# Designing a minibinder against a DUF1311 domain-containing protein from Pseudomonadota

Target sequence: MNARDSTCRNIVVTAELVQCLNQALKASDTKLNQTYAQVKSLLSPEDRRALTHAQQLWIQYRDANCKAEYNLYGGGSGGPPTHLACLEAETRARDASLKRSFGWLQEKAGS

Starting binder: NDEEFIKFFYKNSGSLTKTVKEDAIEELIEKDSEEDYKILEETVEELELYFKYNGKPDEKAKKILEKGKEKLKNR

Backbone model:
């Protein structure tokens, strides 16, 4: 994944691409962390354990997948931006997944 | 080279990785199964690697790591 799915997709200069992807990743990381905290706050202690376990498994998946994408570049200069783009995209997708799975808890709590 | 990738990897793993591992340690120190000890050991090691490449733990993280290590010591 060479940033095609990213808001950075049209940047051709590698240094500018890396900078853009770093900013995008920080934003996605912040958003996912907020969603995780919000869902966690609405759960019983027992159910929080299940959420934390799911998040650990997701981190292992993200790390393995993005390392696999990185390795396709064989140490070339395309590796770092590809890895960052993968982390950013996976983080955005996980945020959507948590909202899909647990978003109804916020509606319940609001009533 | 493996060391360069590990450094690059952990520097970009994000603050969520830290948060989730801290939460996991706090929950696992209340458990006593062989599988829970294995997961705790792995999680403590991974959080230490995170800080190796992302700067010192704050006071909360230091206490969490200490509790995890003490639990493992008394296994």
């Amino acid at each position: 994944m060479n940033a095609r799915d990213s808001t950075c997709r049209n940047i051709v200069v590698t240094a500018e691409l890396v900078q853009c992807l770093n900013q995008a990743l920080k934003a996605s990381d912040t958003k996912l962390n907020q969603t995780y905290a919000q869902v966690k706050s609405l759960l019983s202690p027992e159910d929080r354990r299940a959420l934390t376990h799911a998040q650990q498994l997701w981190i292992q998946y993200r790390d393995a997948n993005c390392k696999a994408e990185y390795n396709l570049y064989g140490g070339g200069s395309g590796g770092p931006p590809t890895h960052l783009a993968c982390l950013e995209a996976e983080t955005r997708a996980r945020d959507a997944s948590l909202k899909r799975s647990f978003g109804w808890l916020q509606e319940k709590a609001g009533s | 080279n493996d060391e360069e990738f590990i450094k690059f990897f952990y520097k970009n793993s994000g603050s969520l990785t830290k948060t989730v591992k801290e939460d996991a340690i706090e929950e696992l120190i209340e458990k006593d199964s062989e599988e829970d000890y294995k997961i705790l050991e792995e999680t403590v090691e991974e959080l230490e690697l995170y800080f190796k490449y992302n700067g010192k733990p704050d006071e909360k993280a230091k206490k969490i790591l200490e509790k995890g290590k003490e639990k493992l010591k008394n296994r």

Every structure and binding effect here was computed, not measured, and each outcome reflects how a prediction model rated the interface.

## The binder's first and second helices

The first step changed binder Asn12 to Phe and Asp23 to Glu, and the pair scored below the starting design. In helix 1, Phe12 kept contact with target Leu84 and also reached Asn22. In helix 2, Glu23 retained the hydrogen bond to target Tyr36 and the salt bridge to Lys40, but no longer nestled against either. Binder Thr19 also left target Tyr36, and binder Thr17 left target Ile59. Helix 2 may have sat less snugly, though this step could not separate the two mutations.

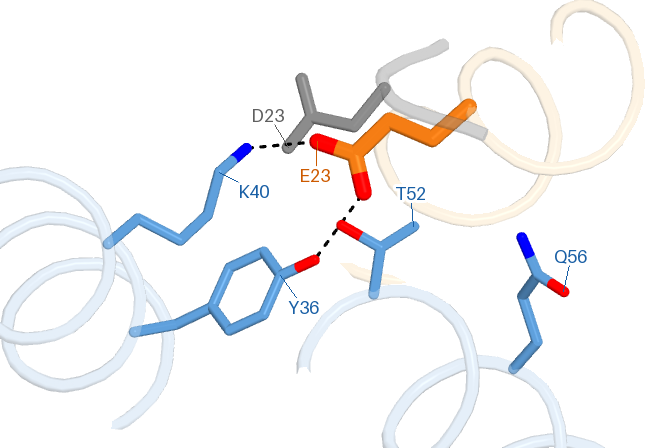
Asp23 to Glu beside target Tyr36, Lys40, Thr52 and Gln56, with the old side chain gray, the new one orange and target residues blue. Throughout, dashed lines are the polar contacts of just the one model drawn; the text follows the consensus of the predictions, so the two can differ.

Binder Phe5 to Gln, in helix 1, scored level with the start. The ring had rested against target Lys67 and Tyr70, while Gln touched only Tyr70. An aromatic side chain seemed dispensable here.

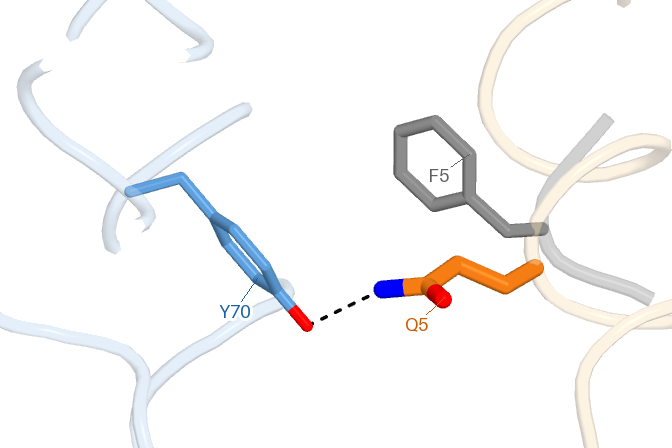
Phe5 to Gln near target Tyr70, with the old binder laid onto the new pose.

Binder Phe8 to Met also left the score about unchanged. Met preserved the contacts with target Pro80 and His83 and added Tyr70, suggesting that a flexible hydrophobic chain could cover this patch as well as a ring.

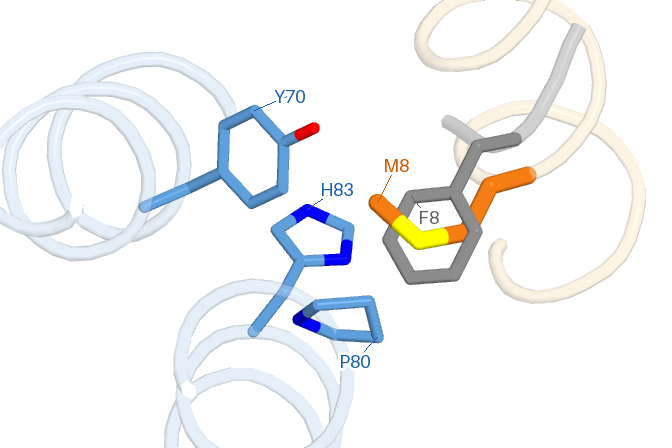
Phe8 to Met with target Tyr70, Pro80 and His83.

Binder Phe5 to Met with Val20 to Trp was far inferior by the score. The complex could not be placed reliably, so the new contacts were unknown. Val20, in helix 2, had sat among target Tyr36, Gln55, Gln56 and Ile59. Since position 5 had tolerated Gln, crowding by Trp was the likelier cause, although Trp20 was not tested alone.

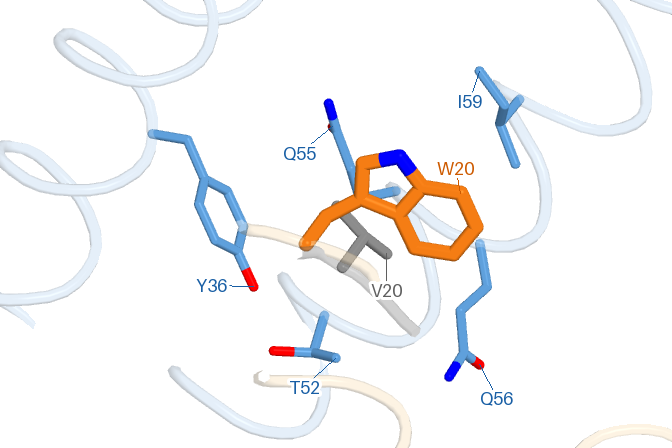
Val20 to Trp among target Tyr36, Thr52, Gln55, Gln56 and Ile59.

## Helix 2 along target Asp29, Tyr36 and Lys40

Binder Leu16 to Ser scored above the start and became the best design so far. Leu, near the beginning of helix 2, had leaned on target Leu32, Asn33, Tyr36 and Trp58, with a backbone hydrogen bond to Asp29. Ser kept that bond and the Asn33 contact, and added another hydrogen bond to Asp29. Binder Thr19 also gained one to target Asn33. These polar interactions apparently outweighed the lost hydrophobic contact.

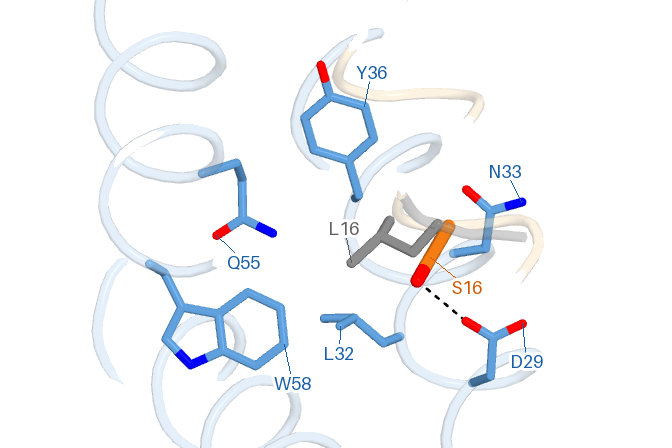
Leu16 to Ser with target Asp29, Leu32, Asn33, Tyr36, Gln55 and Trp58.

Changing binder Ser16 to Lys was expected to hurt greatly. No dependable binding pose emerged. Lys might look like a natural partner for target Asp29, but its long, charged side chain may have fitted poorly into a site partly lined by target Leu32 and Trp58.

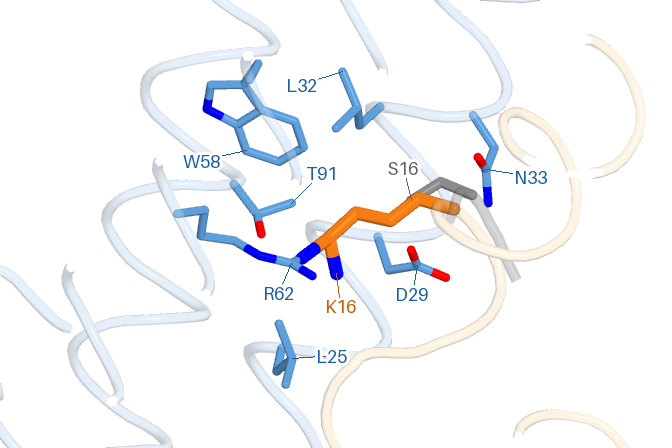
Ser16 to Lys near target Asp29, Leu32, Asn33, Trp58 and Arg62.

Binder Asp23 to Leu scored far below the best design so far. The binder's placement became uncertain. Leu is close to Asp in size, but its side chain can supply neither the hydrogen bond to target Tyr36 nor the salt bridge to Lys40, which probably explained the drop.

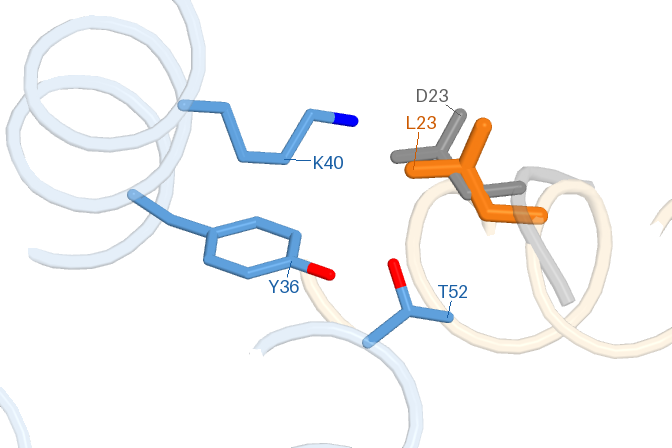
Asp23 to Leu beside target Tyr36, Lys40 and Thr52.

Binder Asp23 to Glu, this time alone, was also far inferior by the score. Glu kept both polar interactions and reached target Thr52. However, binder Thr19 lost its contacts with target Asn33 and Tyr36, and binder Glu27 came away from target Arg49. The extra methylene may have displaced the helix, so length seemed to matter as well as charge.

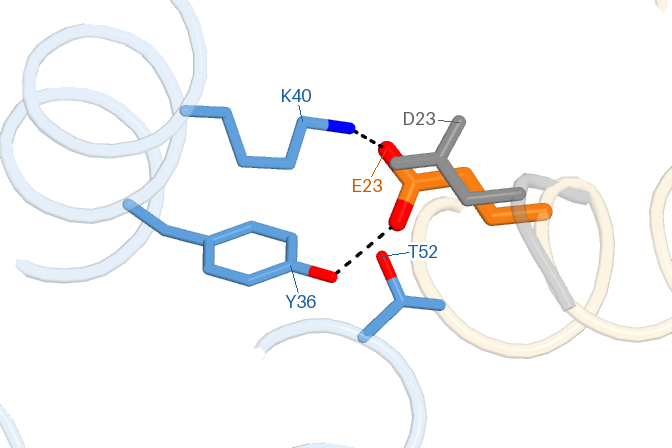
Asp23 to Glu beside target Tyr36, Lys40 and Thr52.

## The end of helix 1 and the middle of helix 2

Binder Ser13 to Thr scored about even with the best design so far. At the end of helix 1, both side chains only grazed target Asp29 and Arg62, so the added methyl presumably had little to engage.

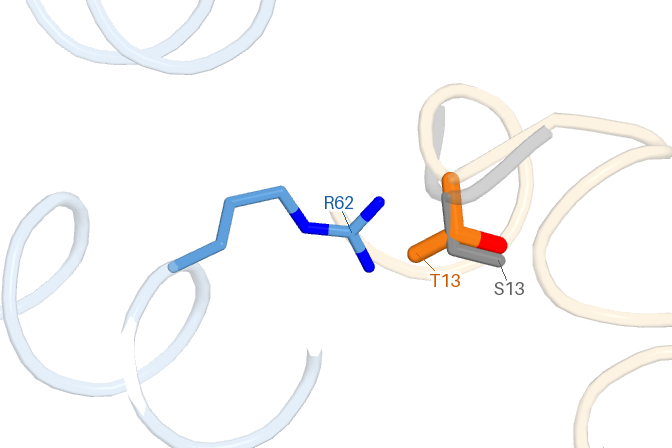
Ser13 to Thr near target Arg62.

Binder Val20 to Lys plus Lys21 to Arg was expected to hurt badly. The prediction did not settle on a convincing complex. Lys21 had only brushed target Gln56 and Ile59, and Arg preserved its charge. Suspicion therefore fell mainly on putting a long, charged residue into Val20's close quarters, though neither mutation was isolated.

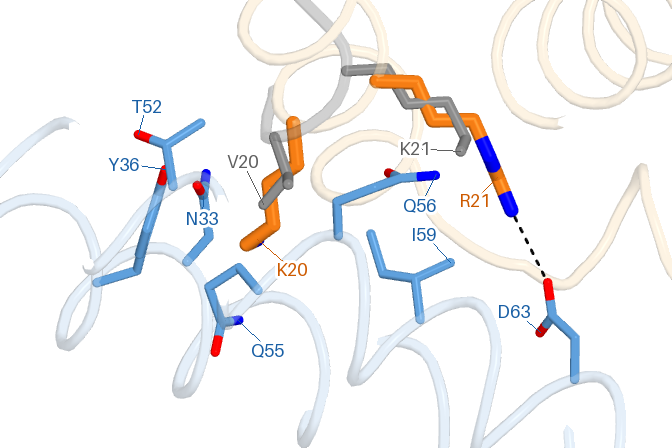
Val20 to Lys and Lys21 to Arg near target Tyr36, Gln55, Gln56 and Ile59.

Binder Ser13 to Ala made no real difference to the score. Ala remained at the fringe of target Asp29 and Arg62, implying that the serine hydroxyl contributed little.

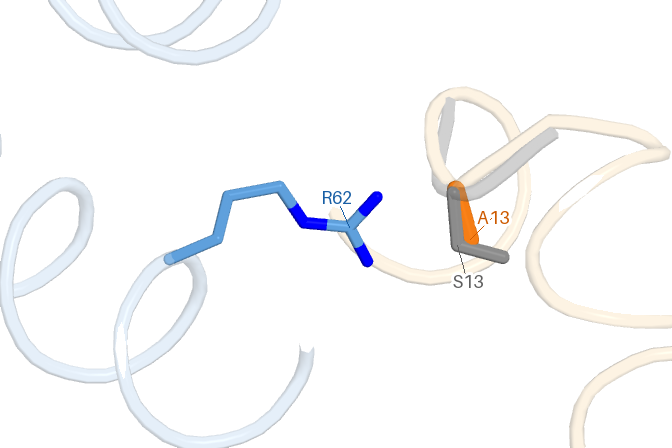
Ser13 to Ala near target Arg62.

Binder Lys21 to Leu with Asp23 to Glu scored far below the best design so far. There was no trustworthy pose to inspect. Glu23 alone had already caused a large drop, so the result said little about Leu21.

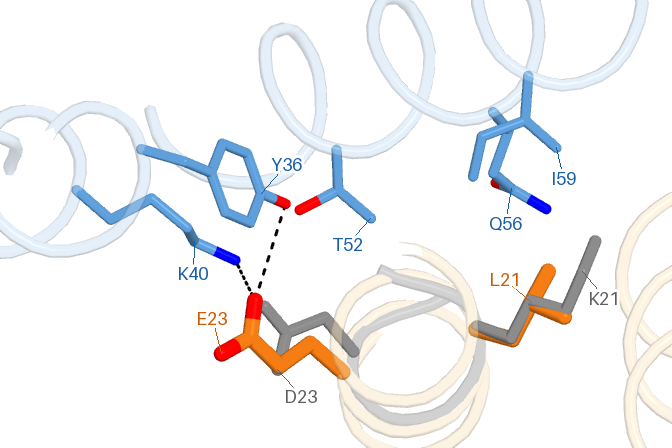
Lys21 to Leu and Asp23 to Glu with target Tyr36, Lys40, Thr52, Gln56 and Ile59.

Binder Ser16 to Asp with Lys21 to Leu was far inferior by the score. Again the pose was unreliable. Replacing the hydroxyl beside target Asp29 with another negative charge could have caused repulsion, but a contribution from Leu21 could not be excluded.

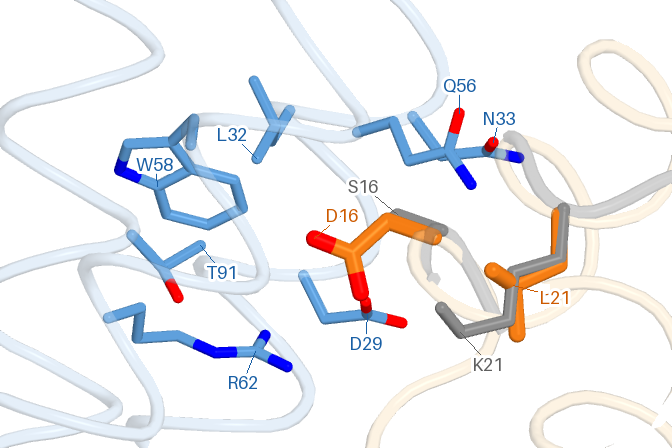
Ser16 to Asp and Lys21 to Leu near target Asp29, Asn33, Gln56 and Arg62.

Binder Lys21 to Trp scored far above the best design so far and replaced it. Trp, like Lys, only skimmed target Gln56 and Ile59, so its own contacts did not explain the gain. Farther along the binder, Glu27 formed a salt bridge with target Lys40, Leu28 met target Arg49, and Lys31 no longer sat close to that arginine's like charge. Binder Asp23 lost some contact with target Lys40 but kept its salt bridge. Trp may have acted indirectly by altering how helix 2 sat.

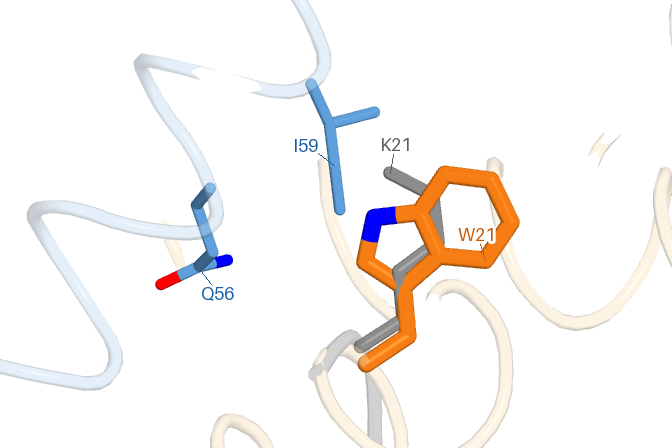
Lys21 to Trp near target Gln56 and Ile59.

## Both ends of the interface and the site beside target Asp29

Binder Phe8 to Met with Phe9 to Met was superior by the score, and both were carried forward in the best design so far. Met8 traded target Leu84 for Tyr70 while keeping Pro80 and His83, and Met9 lay against target Asp63 as Phe had. Binder Asn12 reached target Leu87, although binder Ser13 lost its backbone hydrogen bond to target Arg62. Flexible chains may have let helix 1 settle better. Met8 had been neutral in the starting design, but Met9 was never tried alone, so the credit stayed with the pair.

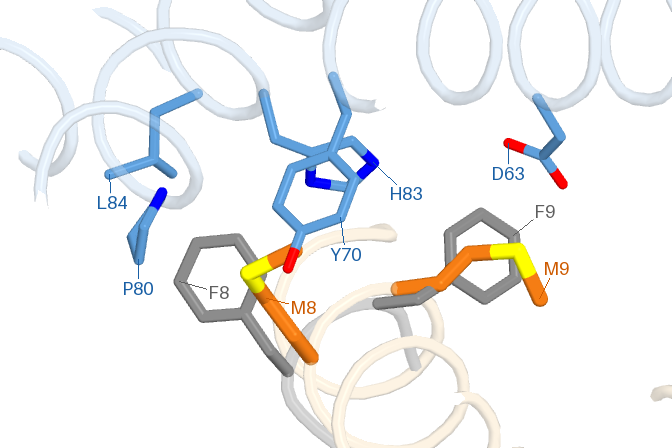
Phe8 to Met and Phe9 to Met with target Asp63, Tyr70, Pro80, His83 and Leu84.

Binder Glu27 to Ser with Lys31 to Gly scored on a par with the best design so far. Ser still touched target Arg49 but gave up Glu's salt bridges to Lys40 and Arg49 and its hydrogen bond to Thr52. Gly, in the following loop, made no steady contact where Lys had grazed Arg49. Binder Asp23 gained contact with target Lys40 and Thr52, perhaps compensating. The Glu27 salt bridges looked dispensable, at least alongside Gly31.

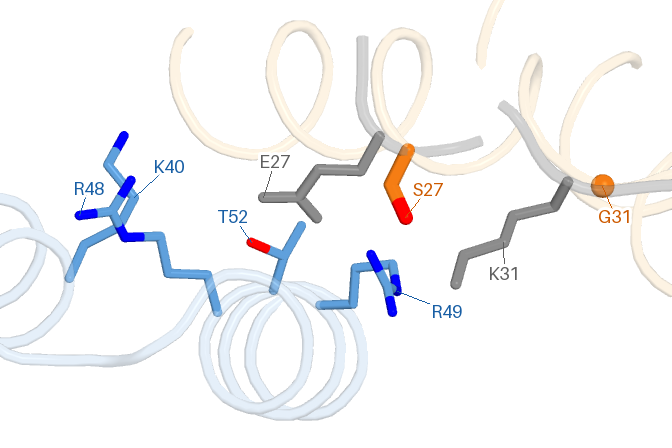
Glu27 to Ser and Lys31 to Gly near target Lys40, Arg48, Arg49 and Thr52.

Binder Ser13 to Pro with Ser16 to Leu was expected to hurt substantially. Leu regained target Leu32 and Tyr36, but the extra hydrogen bond to Asp29 disappeared, as did the one from binder Thr19 to target Asn33. That fitted the earlier preference for Ser over Leu. Pro13, which only brushed target Arg62, might also have strained the end of helix 1.

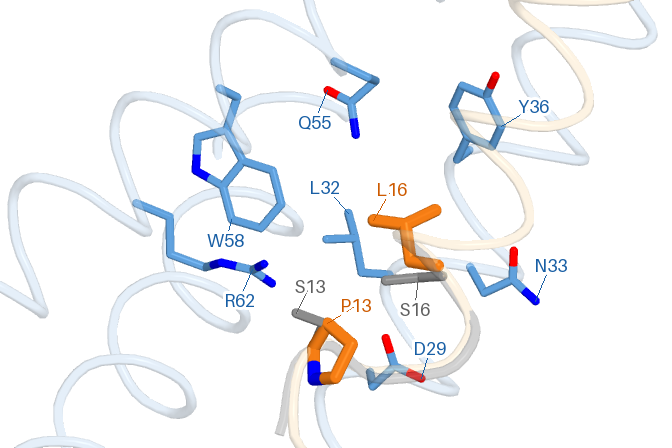
Ser13 to Pro and Ser16 to Leu with target Asp29, Leu32, Asn33, Tyr36 and Arg62.

Binder Asn12 to Ala left the score essentially where it was. Asn had rested against target Leu84 and Leu87, whereas Ala made only glancing contact with those residues and Leu25. The amide apparently added little on this hydrophobic patch.

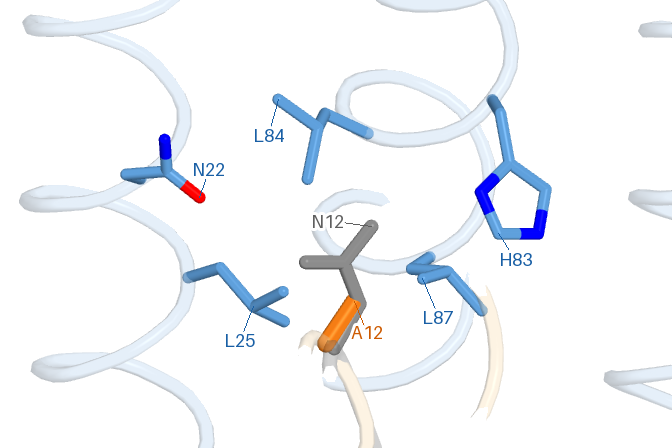
Asn12 to Ala near target Leu25, His83, Leu84 and Leu87.

Binder Ser16 to His scored about the same as the best design so far, so Ser stayed. His kept the backbone bond to target Asp29, exchanged the other Asp29 bond for hydrogen bonds to Asn33 and Gln55, and touched Leu32 and Tyr36. The site evidently had room for a larger residue, and polar partnering seemed more important than smallness alone.

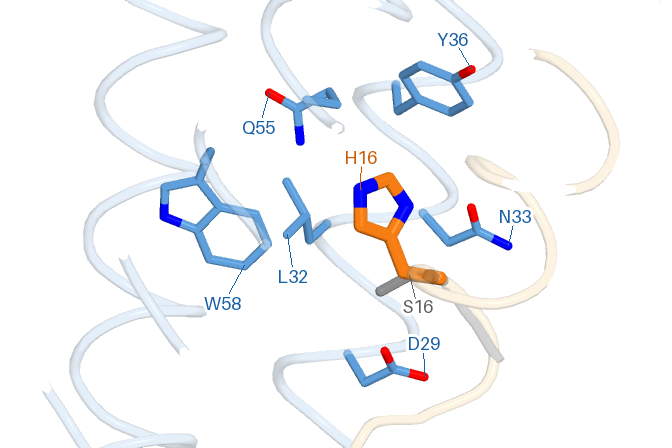
Ser16 to His with target Asp29, Leu32, Asn33, Tyr36, Gln55 and Trp58.

## The whole interface

The best design overall carried Phe8 to Met, Phe9 to Met, Leu16 to Ser and Lys21 to Trp. It scored far above the start, with a confidently predicted interface.

Final binder: NDEEFIKMMYKNSGSSTKTVWEDAIEELIEKDSEEDYKILEETVEELELYFKYNGKPDEKAKKILEKGKEKLKNR

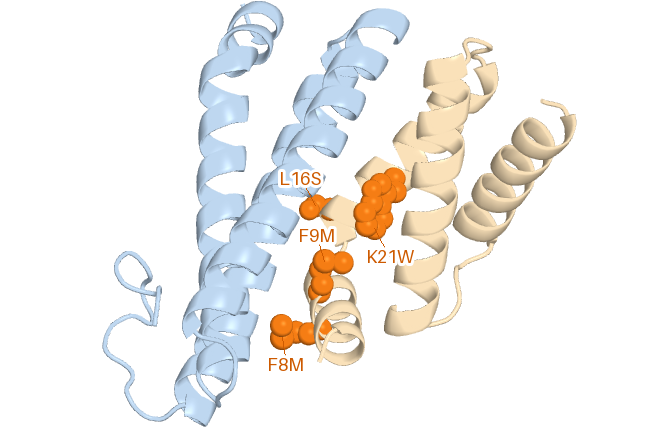
The final complex, with the target pale blue, the binder pale orange and side chains that differ from the start as orange spheres.

The predictions favored an interface carried by binder helix 2. At its beginning, Ser15 and Ser16 hydrogen-bonded to target Asp29, Thr17 to target Arg62, and Thr19 to target Asn33. Binder position 16 suited an uncharged hydrogen-bonding residue, Ser or His. Compact Val20 fitted among target Tyr36, Gln55, Gln56 and Ile59, and short, acidic Asp23 paired with target Tyr36 and Lys40. Trp was strongly favored at binder position 21 despite little direct contact. In helix 1, methionines at 8 and 9 were preferred as a pair, while positions 5, 12 and 13 tolerated some substitutions, as did 27 and 31 together.

The predictions argued against Leu or Lys at binder position 16, and against Leu or even Glu at 23. Asp at 16, Trp or Lys at 20, and Pro at 13 also looked risky, although each appeared only alongside another mutation.